The target is the ATP-dependent Clp protease adapter protein ClpS from Myxococcota.

Target sequence: MANDPKRRSDDTDSDLATEQKRKVEKAKRWQVVFHNDNYTTKWFVVDVLVRFFHMDETSALSFMLVVHSTGRGVAGVYTKDVAETKAKLVQEHAREYGMPLRLTVEPDDD

Starting antibody Fv, numbered sequentially along each chain: VH: QVQLVQSGAEVKKPGSSVKVSCKASGGIFRRQVIHWVRQAPGQGLEWMGGILPMFGLADYNQRFKGRVTITADESTSTAYMELSSLRSEDTAVYYCARSRERGFSPDGFRYWGQGTLVTVSS VL: DIVMTQTPLSLSVTPGQPASISCRSSQSLVNSNGKTILHWYLQKPGQSPQLLIYFLSNRASGVPDRFSGSGSGTDFTLKISRVEAEDVGVYYCMQDLQEPYTFGQGTKLEIK

Backbone model:
């Protein structure tokens, strides 16, 4: 893979400012949040956490219990594009299995 | 091809325990919930609980509170249901079952074992 | 617990005639995605239960089209358009929306 860090360094200040703003926006963090419901089985939730969020089994069980007890939990923190893709894929998978699991993508302002 | 094969019939005395096995073939055992359902003679069907083998994660019908233990052995693709402190009203056929191909879907129980008769008598 | 109540508990039908079995749940079986988590089984004499209908109205593989399911959130019906001798057995409705998963008490279908 080729890096291109200096290709347009001499063109304009506008190009440099655009690149810096784009880097800042890329670094902004977004949470993928699981929401508790009365219908999605705990078995499905832990499988999703292992397969889509790469949690080990102990962490997946602990997270599922947190969602159950508090109503919500943050499964991971990512760039916006990654967070949105993960939430979309997981909810499509849940729908395929007949589960109403809801994920939201929320700014990580903390 | 999904197949669930159960252990043979048992005769037990009140106060003892029974452990019924369910060997699964077809699909990915560790990712498929195995359920247990019993049927007393001339009676309807009663869900007892289920297990996801991957985590040893079991869930139970509370009416069996403390008397049922469901386990799984990934190396043999076998689920087990143990019922303790047996009573005469526990005389029943015990089935293992699972949902369609994916094992998690709430689309009913597509695959059933042949059933295991457990008779509890003094 | 969601209570599943079937009527009638016994049904005797002349071959070739229609049959209808009702099931009522103590609460709605519709999940937040709008899917109705209600299934029907037939247990033929001496056999394990077999899935007939899943998600209210979908026939399981190999089930003849004379079987159909319908209903609302709490009231459900299994219909057999023309009863045949092989349809003898006990029919159960079932929900796996919420634990504990529960069955109706069964409807025995006989040929008269």
């Amino acid at each position: 893979m080729a890096n291109d860090p200096k290709r347009r360094s001499d063109d304009t200040d506008s190009d440099l400012a655009t690149e810096q703003k784009r880097k800042v926006e890329k670094a902004k963090r977004w949470q993928v949040v699981f929401h508790n419901d009365n219908y999605t089985t705990k078995w499905f939730v832990v499988d999703v956490l292992v397969r889509f969020f790469h949690m080990d089994e102990t962490s997946a069980l602990s997270f599922m219990l947190v969602v159950h007890s508090t109503g919500r939990g943050v499964a991971g923190v990512y760039t916006k594009d990654v967070a949105e893709t993960k939430a979309k894929l997981v909810q499509e998978h849940a729908r395929e299995y007949g589960m109403p699991l809801r994920l939201t993508v929320e700014p990580d302002d903390d | 091809q999904v197949q669930l094969v159960q252990s043979g019939a048992e005769v037990k005395k009140p106060g003892s325990s029974v452990k019924v096995s369910c060997k699964a073939s077809g699909g990915i055992f560790r990712r498929q919930v195995i359920h247990w359902v019993r049927q007393a003679p001339g009676q309807g069907l009663e869900w007892m609980g289920g297990i996801l083998p991957m985590f040893g994660l079991a869930d139970y019908n509370q009416r069996f509170k403390g008397r049922v233990t469901i386990t799984a052995d990934e190396s043999t693709s076998t689920a087990y249901m143990e019922l303790s402190s047996l009573r005469s009203e526990d005389t029943a056929v015990y089935y293992c079952a699972r949902s369609r191909e994916r094992g998690f879907s709430p689309d009913g129980f597509r695959y059933w074992g042949q059933g295991t008769l457990v008779t509890v008598s003094s | 617990d969601i209570v599943m109540t079937q009527t009638p508990l016994s049904l005797s039908v002349t071959p070739g005639q229609p049959a209808s079995i009702s099931c009522r749940s103590s609460q709605s079986l519709v999940n937040s995605n709008g899917k109705t988590i209600l299934h029907w089984y037939l247990q033929k004499p001496g056999q394990s239960p077999q899935l007939l209908i899943y998600f209210l109205s979908n026939r399981a593989s190999g089930v003849p089209d004379r079987f159909s399911g319908s209903g609302s959130g709490t009231d459900f019906t299994l219909k057999i358009s023309r009863v045949e001798a092989e349809d003898v057995g006990v029919y159960y409705c079932m929900q796996d929306l919420q634990e504990p998963y529960t069955f109706g008490q069964g409807t025995k279908l006989e040929i008269k």

All structures and binding changes described here came from computational prediction, and none was measured.

The first variant, H:D59R in CDR-H2, was predicted to bind much more weakly than the starting design, which remained the reference (H: and L: mark the antibody's heavy and light chains, and target residues have no prefix). H:Asp59 had lain against Lys42 and Trp43, forming a salt bridge with the lysine. Arginine probably turned that attraction into repulsion, although the variant could not be placed reliably on the target.

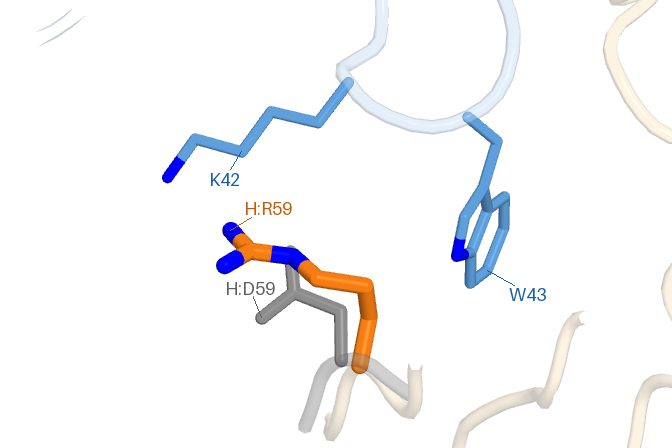
H:D59R beside Lys42 and Trp43, with the old side chain in gray, the new one in orange and target residues in blue. The close-ups each come from a single predicted structure, whose polar contacts are dashed; only those that persist from model to model count as bonds in the text.

L:Y101W in CDR-L3 was predicted to bind more tightly and became the reference. The tyrosine had only grazed Thr41 and Trp43, whereas the tryptophan packed against Trp43. Its larger ring system plausibly closed a gap, outweighing the loss of packing between H:Arg31 and Arg51.

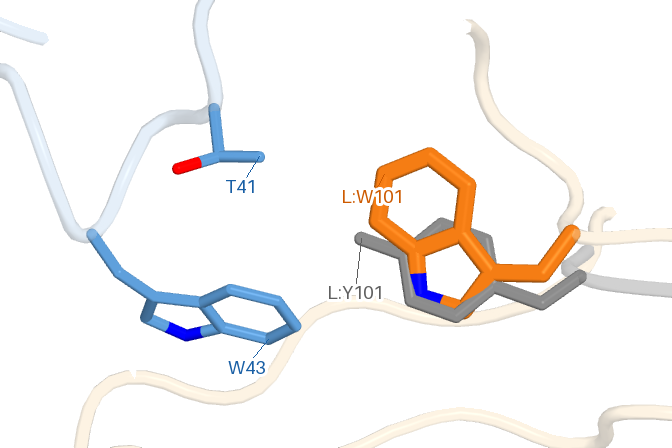
L:Y101W with target residues Thr41 and Trp43.

With H:V33E in CDR-H1, the antibody was predicted to bind far more weakly, and the mutation was dropped. H:Val33 had offered Trp43 a small nonpolar surface. No dependable arrangement emerged for glutamate, whose charge would probably be costly to strip of water beside that ring.

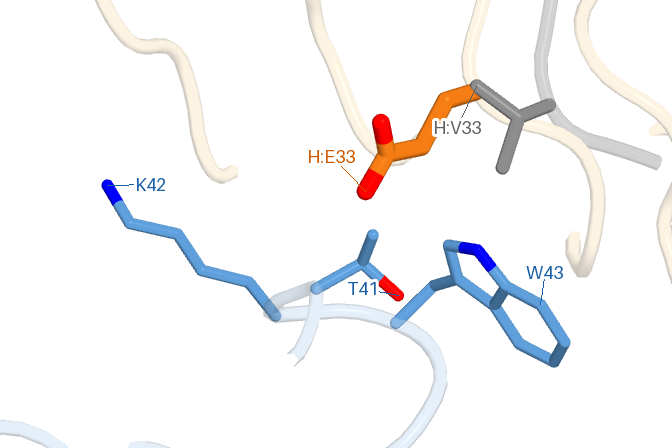
H:V33E near Thr41, Lys42 and Trp43.

The CDR-H3 mutation H:P106L gave a variant predicted to bind more tightly, and it was kept. Proline had scarcely reached Tyr97 and Met99. Leucine packed against Met99 and formed a backbone-to-backbone hydrogen bond with Tyr97, so the gain may have come from both its longer side chain and its backbone NH, which proline lacks. Nearby, H:Glu101 settled against Tyr97 and L:Asn33 engaged Arg95 and Pro100, while some packing at Val46, Val50 and Gly98 was lost.

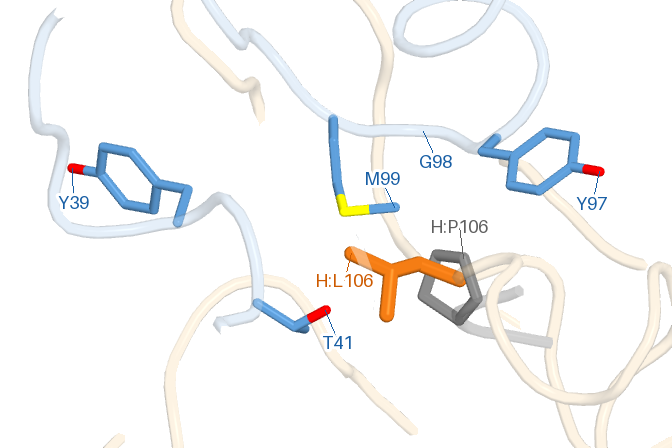
H:P106L among Tyr39, Thr41, Tyr97, Gly98 and Met99.

A variant combining H:F55D in CDR-H2 with L:K35W in CDR-L1 was predicted to bind much more weakly, and neither mutation was retained. H:Phe55 had rested on Glu57, Thr58 and Leu61, while L:Lys35 had just brushed Arg95 and Gly98. The new complex was too uncertain to interpret. An aspartate repelled by Glu57, a crowded tryptophan, or both could have been responsible.

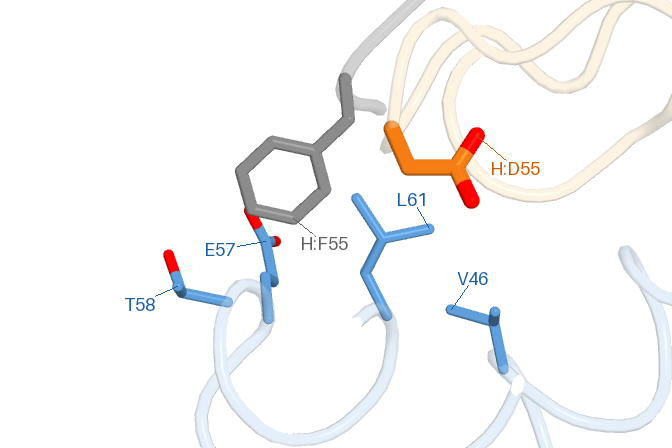
H:F55D, laid onto the earlier design's pose, with Val46, Glu57, Thr58 and Leu61.

Pairing H:F104T in CDR-H3 with L:K35S produced a variant predicted to bind far more weakly, so the reference stood. H:Phe104 had packed against Trp43, Phe44, Asp47 and Tyr97, a surface that threonine hardly reached. The serine made no lasting contact, and a salt bridge from H:Arg102 to Asp47 disappeared along with hydrogen bonds to Tyr97 and Arg95. Lost hydrophobic packing was a likely cause, but the two mutations were not separated.

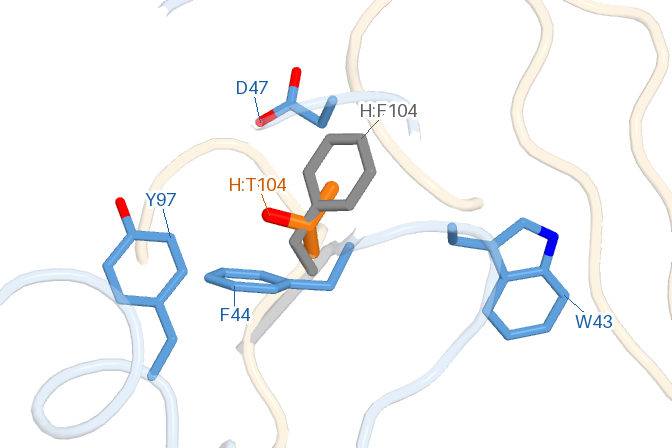
H:F104T facing Trp43, Phe44, Asp47 and Tyr97.

The variant carrying H:F55G and H:F104I was predicted to bind more tightly and took over as the reference. Isoleucine kept the phenylalanine's partners, Trp43, Phe44, Asp47 and Tyr97, suggesting that nonpolar bulk could serve without an aromatic ring. Glycine retained only a glancing contact with Leu61, while neighbouring H:Met54 gained packing against Val50. H:Arg102 traded its salt bridge with Asp47 for a hydrogen bond to Tyr97, and H:Leu106 reached Thr41. Neither mutation could be credited alone.

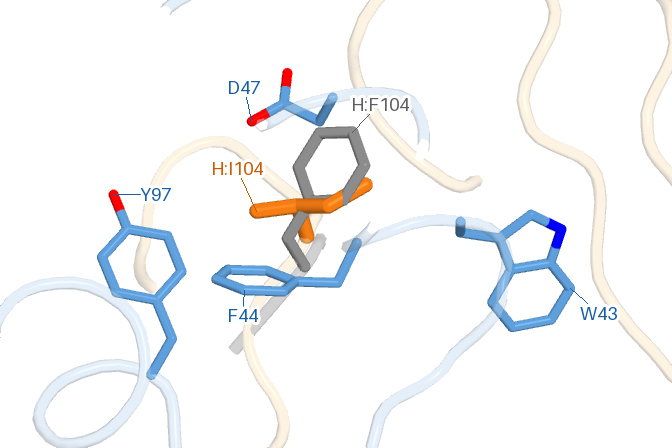
H:F104I facing Trp43, Phe44, Asp47 and Tyr97.

H:L106W was predicted to bind much more weakly, and leucine stayed. Tryptophan preserved the backbone bond to Tyr97 and the packing against Thr41 and Met99, but lost Gly98. In the same loop, H:Glu101 no longer packed against Tyr97, nor H:Arg102 against Arg51. The rigid indole may have been too large to fit without disturbing CDR-H3.

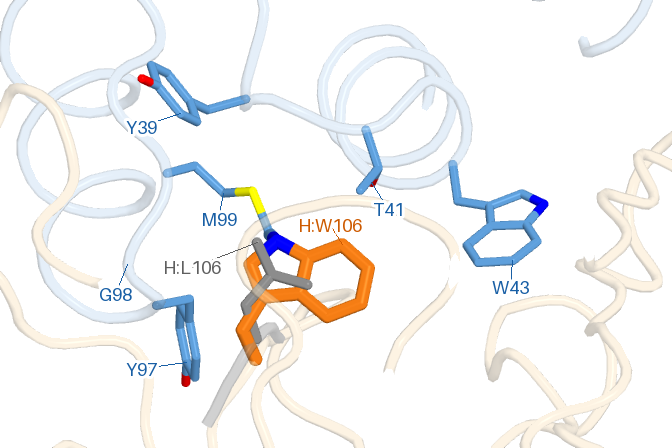
H:L106W among Tyr39, Thr41, Trp43, Tyr97, Gly98 and Met99.

When H:M54H in CDR-H2 was joined by H:S105V in CDR-H3, the antibody was predicted to bind far more weakly, and both were discarded. H:Met54 had lain against Val50 and Glu57, and H:Ser105 against Tyr97. Without a trustworthy model of the new complex, the cause remained open. Histidine is more polar and less pliable than methionine, and branched valine might have strained its loop.

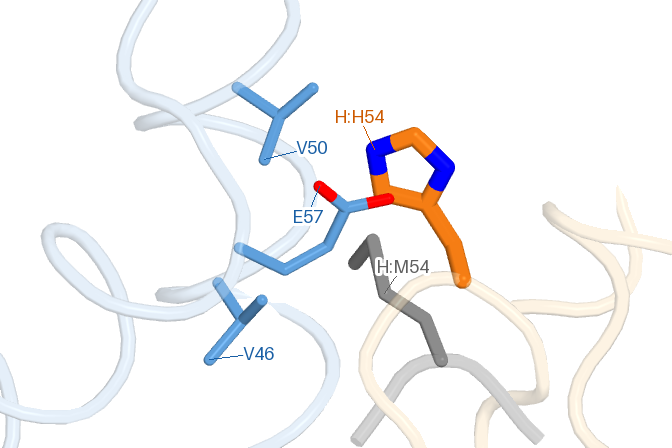
H:M54H near Val46, Val50 and Glu57.

H:E101G in CDR-H3 left predicted binding about the same and was not adopted. Glutamate had packed against Tyr97, which glycine merely skimmed. Elsewhere, L:Asn33 gained a hydrogen bond to Arg95 and H:Leu106 lost its packing against Gly98. The glutamate side chain apparently contributed little that could not be made up.

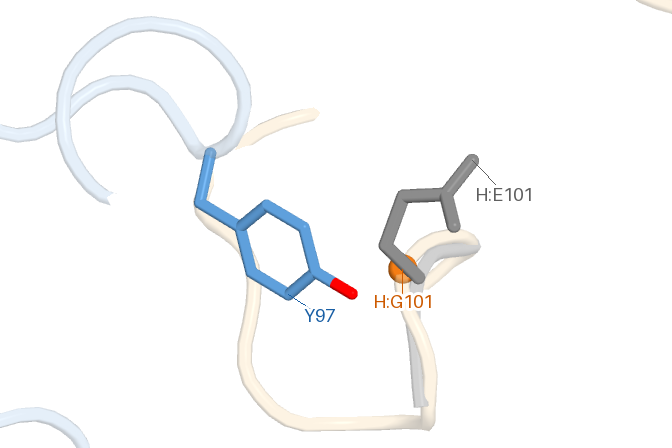
H:E101G beside Tyr97.

The H:G55Y variant was predicted to bind more weakly, so glycine was retained. Where glycine had only grazed Leu61, tyrosine packed against Glu57, Thr58 and Leu61 and hydrogen-bonded to Thr58. However, packing was lost between H:Met54 and Val50, H:Ile104 and Trp43, and H:Leu106 and Thr41. A large ring here seemed to win local contacts at the expense of the wider hydrophobic fit.

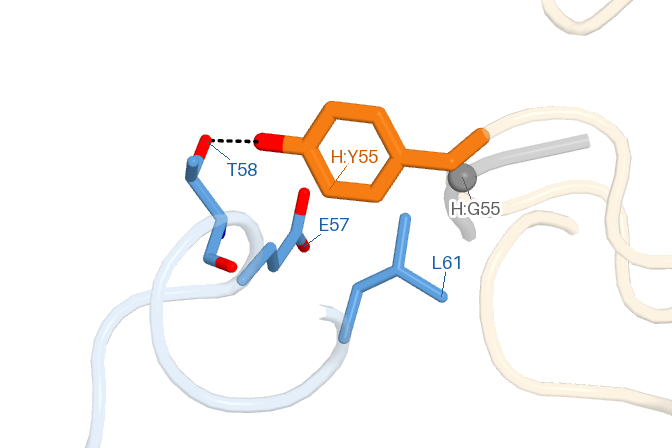
H:G55Y with Glu57, Thr58 and Leu61.

Together, H:R30Y in CDR-H1 and H:L106N gave a variant predicted to bind more weakly, which was set aside. Tyrosine replaced the arginine's salt bridge to Glu57 with a hydrogen bond and packing. Asparagine kept the backbone bond to Tyr97 and the contact with Met99, but lost the leucine's packing against Thr41 and Gly98. Either the missing charge pair or the smaller nonpolar surface could have accounted for the decline.

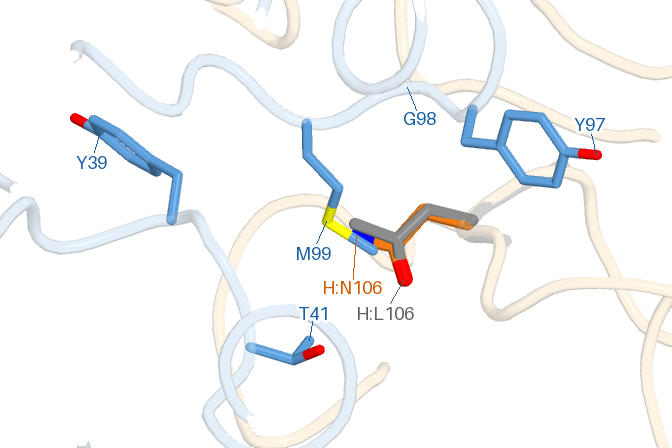
H:L106N among Tyr39, Thr41, Tyr97, Gly98 and Met99.

In CDR-L1, L:N31G was predicted to bind more weakly and was not kept. L:Asn31 had hydrogen-bonded to the backbone of Gly98 and leaned on Pro100. Glycine made no persistent contact, and L:Ile37 also lost its packing against Gly98, suggesting that the asparagine helped hold the light chain against this target loop.

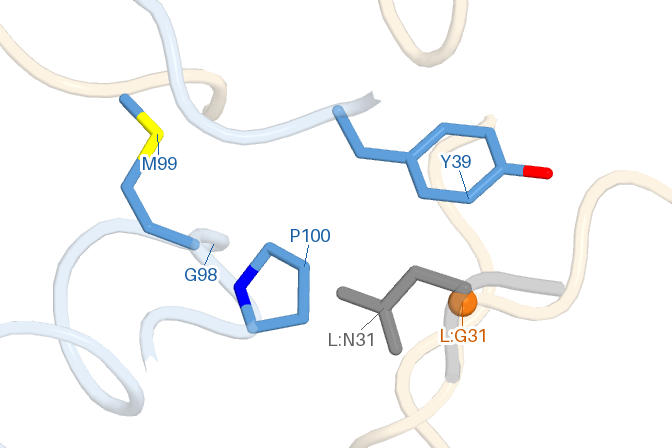
L:N31G near Tyr39, Gly98, Met99 and Pro100.

At the same position, L:N31Y was predicted to bind much more weakly, leaving asparagine in place. Tyrosine kept a hydrogen bond to the Gly98 backbone and packed against Tyr39, Gly98, Met99 and Pro100, so its own contacts did not explain the result. Its bulk may have displaced other residues, since L:Asn33 lost Pro100, L:Ile37 lost Gly98, and H:Arg102 lost its hydrogen bond to Tyr97.

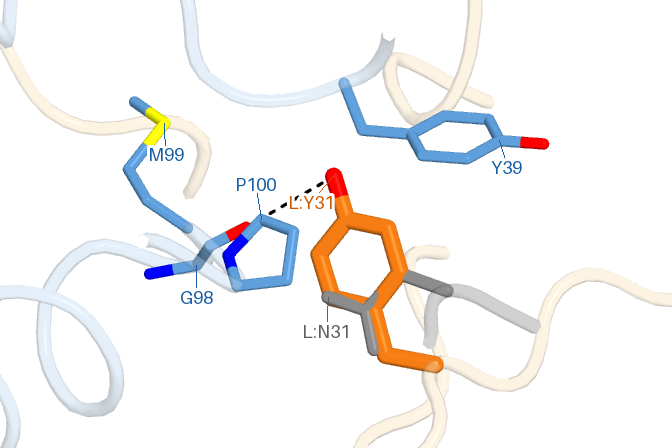
L:N31Y near Tyr39, Gly98, Met99 and Pro100.

A variant with H:L57Y in CDR-H2 and the reversion H:L106P was predicted to bind more weakly, and the reference was unchanged. Tyrosine maintained the leucine's contacts with Lys42, Trp43 and Met64 and added Leu61. Proline still met Thr41 and Met99 but gave up Gly98 and the backbone bond to Tyr97. That loss agreed with the earlier advantage of H:Leu106, although a cost from the tyrosine could not be excluded.

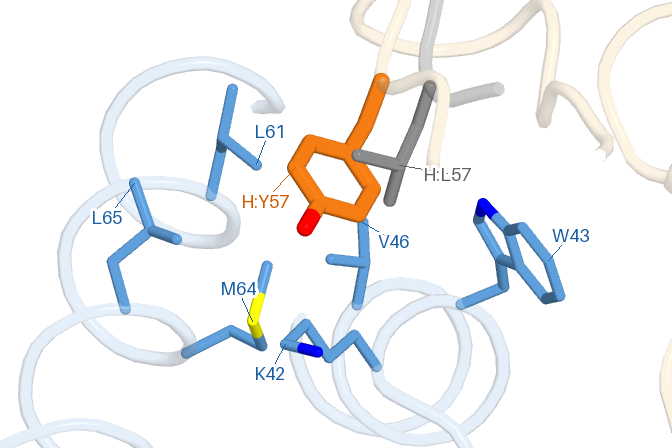
H:L57Y with Lys42, Trp43, Val46, Leu61, Met64 and Leu65.

L:W101M was predicted to bind about as tightly as the reference, which kept its tryptophan. By this stage L:Trp101 rested against Thr41 rather than Trp43. Methionine formed no stable contact with the target, implying that the packing against Thr41 was worth little.

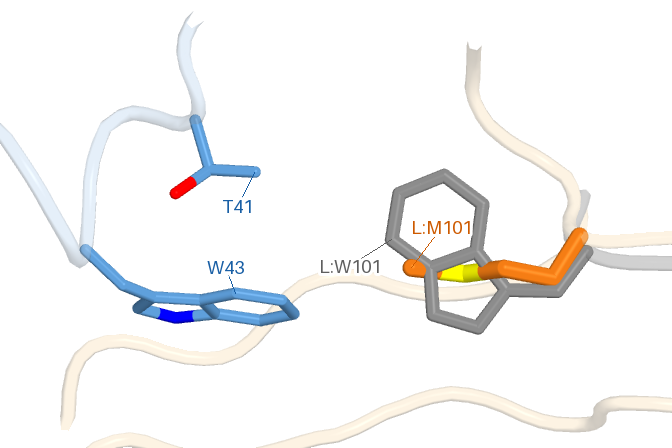
L:W101M with Thr41 and Trp43.

With L:W101S, predicted binding was essentially unchanged, and tryptophan again stayed. Serine gave up the Thr41 contact. L:Lys35 gained a hydrogen bond to the Arg95 backbone, while some contacts with Tyr97 and Gly98 lapsed. Tryptophan's earlier advantage over tyrosine may have depended on the interface as it stood before the heavy chain changed.

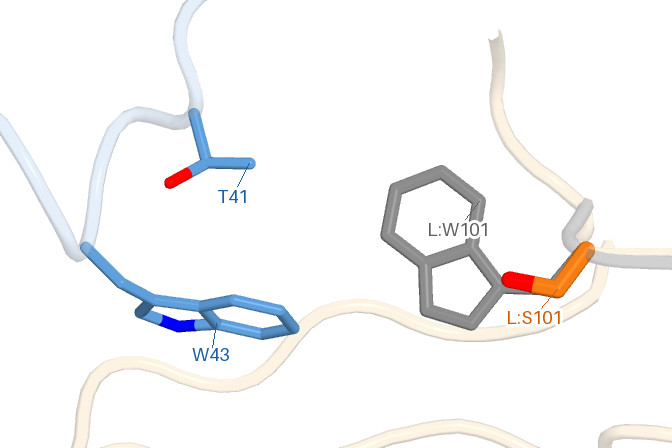
L:W101S with Thr41 and Trp43.

The best design overall carried L:Y101W, H:P106L, H:F55G and H:F104I. It was predicted to bind much more tightly than the starting antibody, through a confidently modelled interface.

Final sequence: VH: QVQLVQSGAEVKKPGSSVKVSCKASGGIFRRQVIHWVRQAPGQGLEWMGGILPMGGLADYNQRFKGRVTITADESTSTAYMELSSLRSEDTAVYYCARSRERGISLDGFRYWGQGTLVTVSS VL: DIVMTQTPLSLSVTPGQPASISCRSSQSLVNSNGKTILHWYLQKPGQSPQLLIYFLSNRASGVPDRFSGSGSGTDFTLKISRVEAEDVGVYYCMQDLQEPWTFGQGTKLEIK

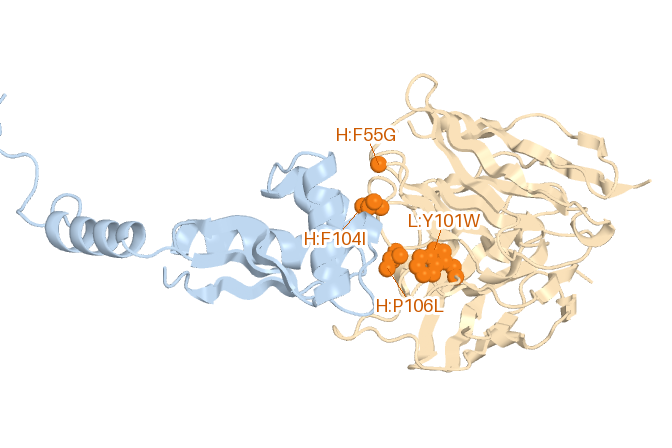
The final complex, with the target in pale blue, the binder in pale orange and side chains that differ from the start as orange spheres.

Overall, the predictions favored a binder that gripped both the helix bearing Trp43 and the stretch from Tyr97 to Pro100. Trp43 was enclosed by H:Val33, H:His35, H:Leu52, H:Leu57 and H:Ile104, a largely nonpolar set whose last member also reached Tyr97. Beside them, aspartate was preferred to arginine at H:59 near Lys42, and glycine to tyrosine at H:55. H:Met54 covered Val50 and H:Arg30 paired with Glu57, though neither was changed alone.

Along the second stretch, the predictions favored medium-sized residues that hydrogen-bonded to the target's backbone, namely hydrophobic leucine at H:106 and polar asparagine at L:31. Positions H:101 and L:101 tolerated smaller side chains in the final setting. The changes to avoid were a charge at H:33, removal of the side chain at L:31, and large rings at H:55, H:106 or L:31, where predicted binding weakened even when the new residue itself touched more of the target.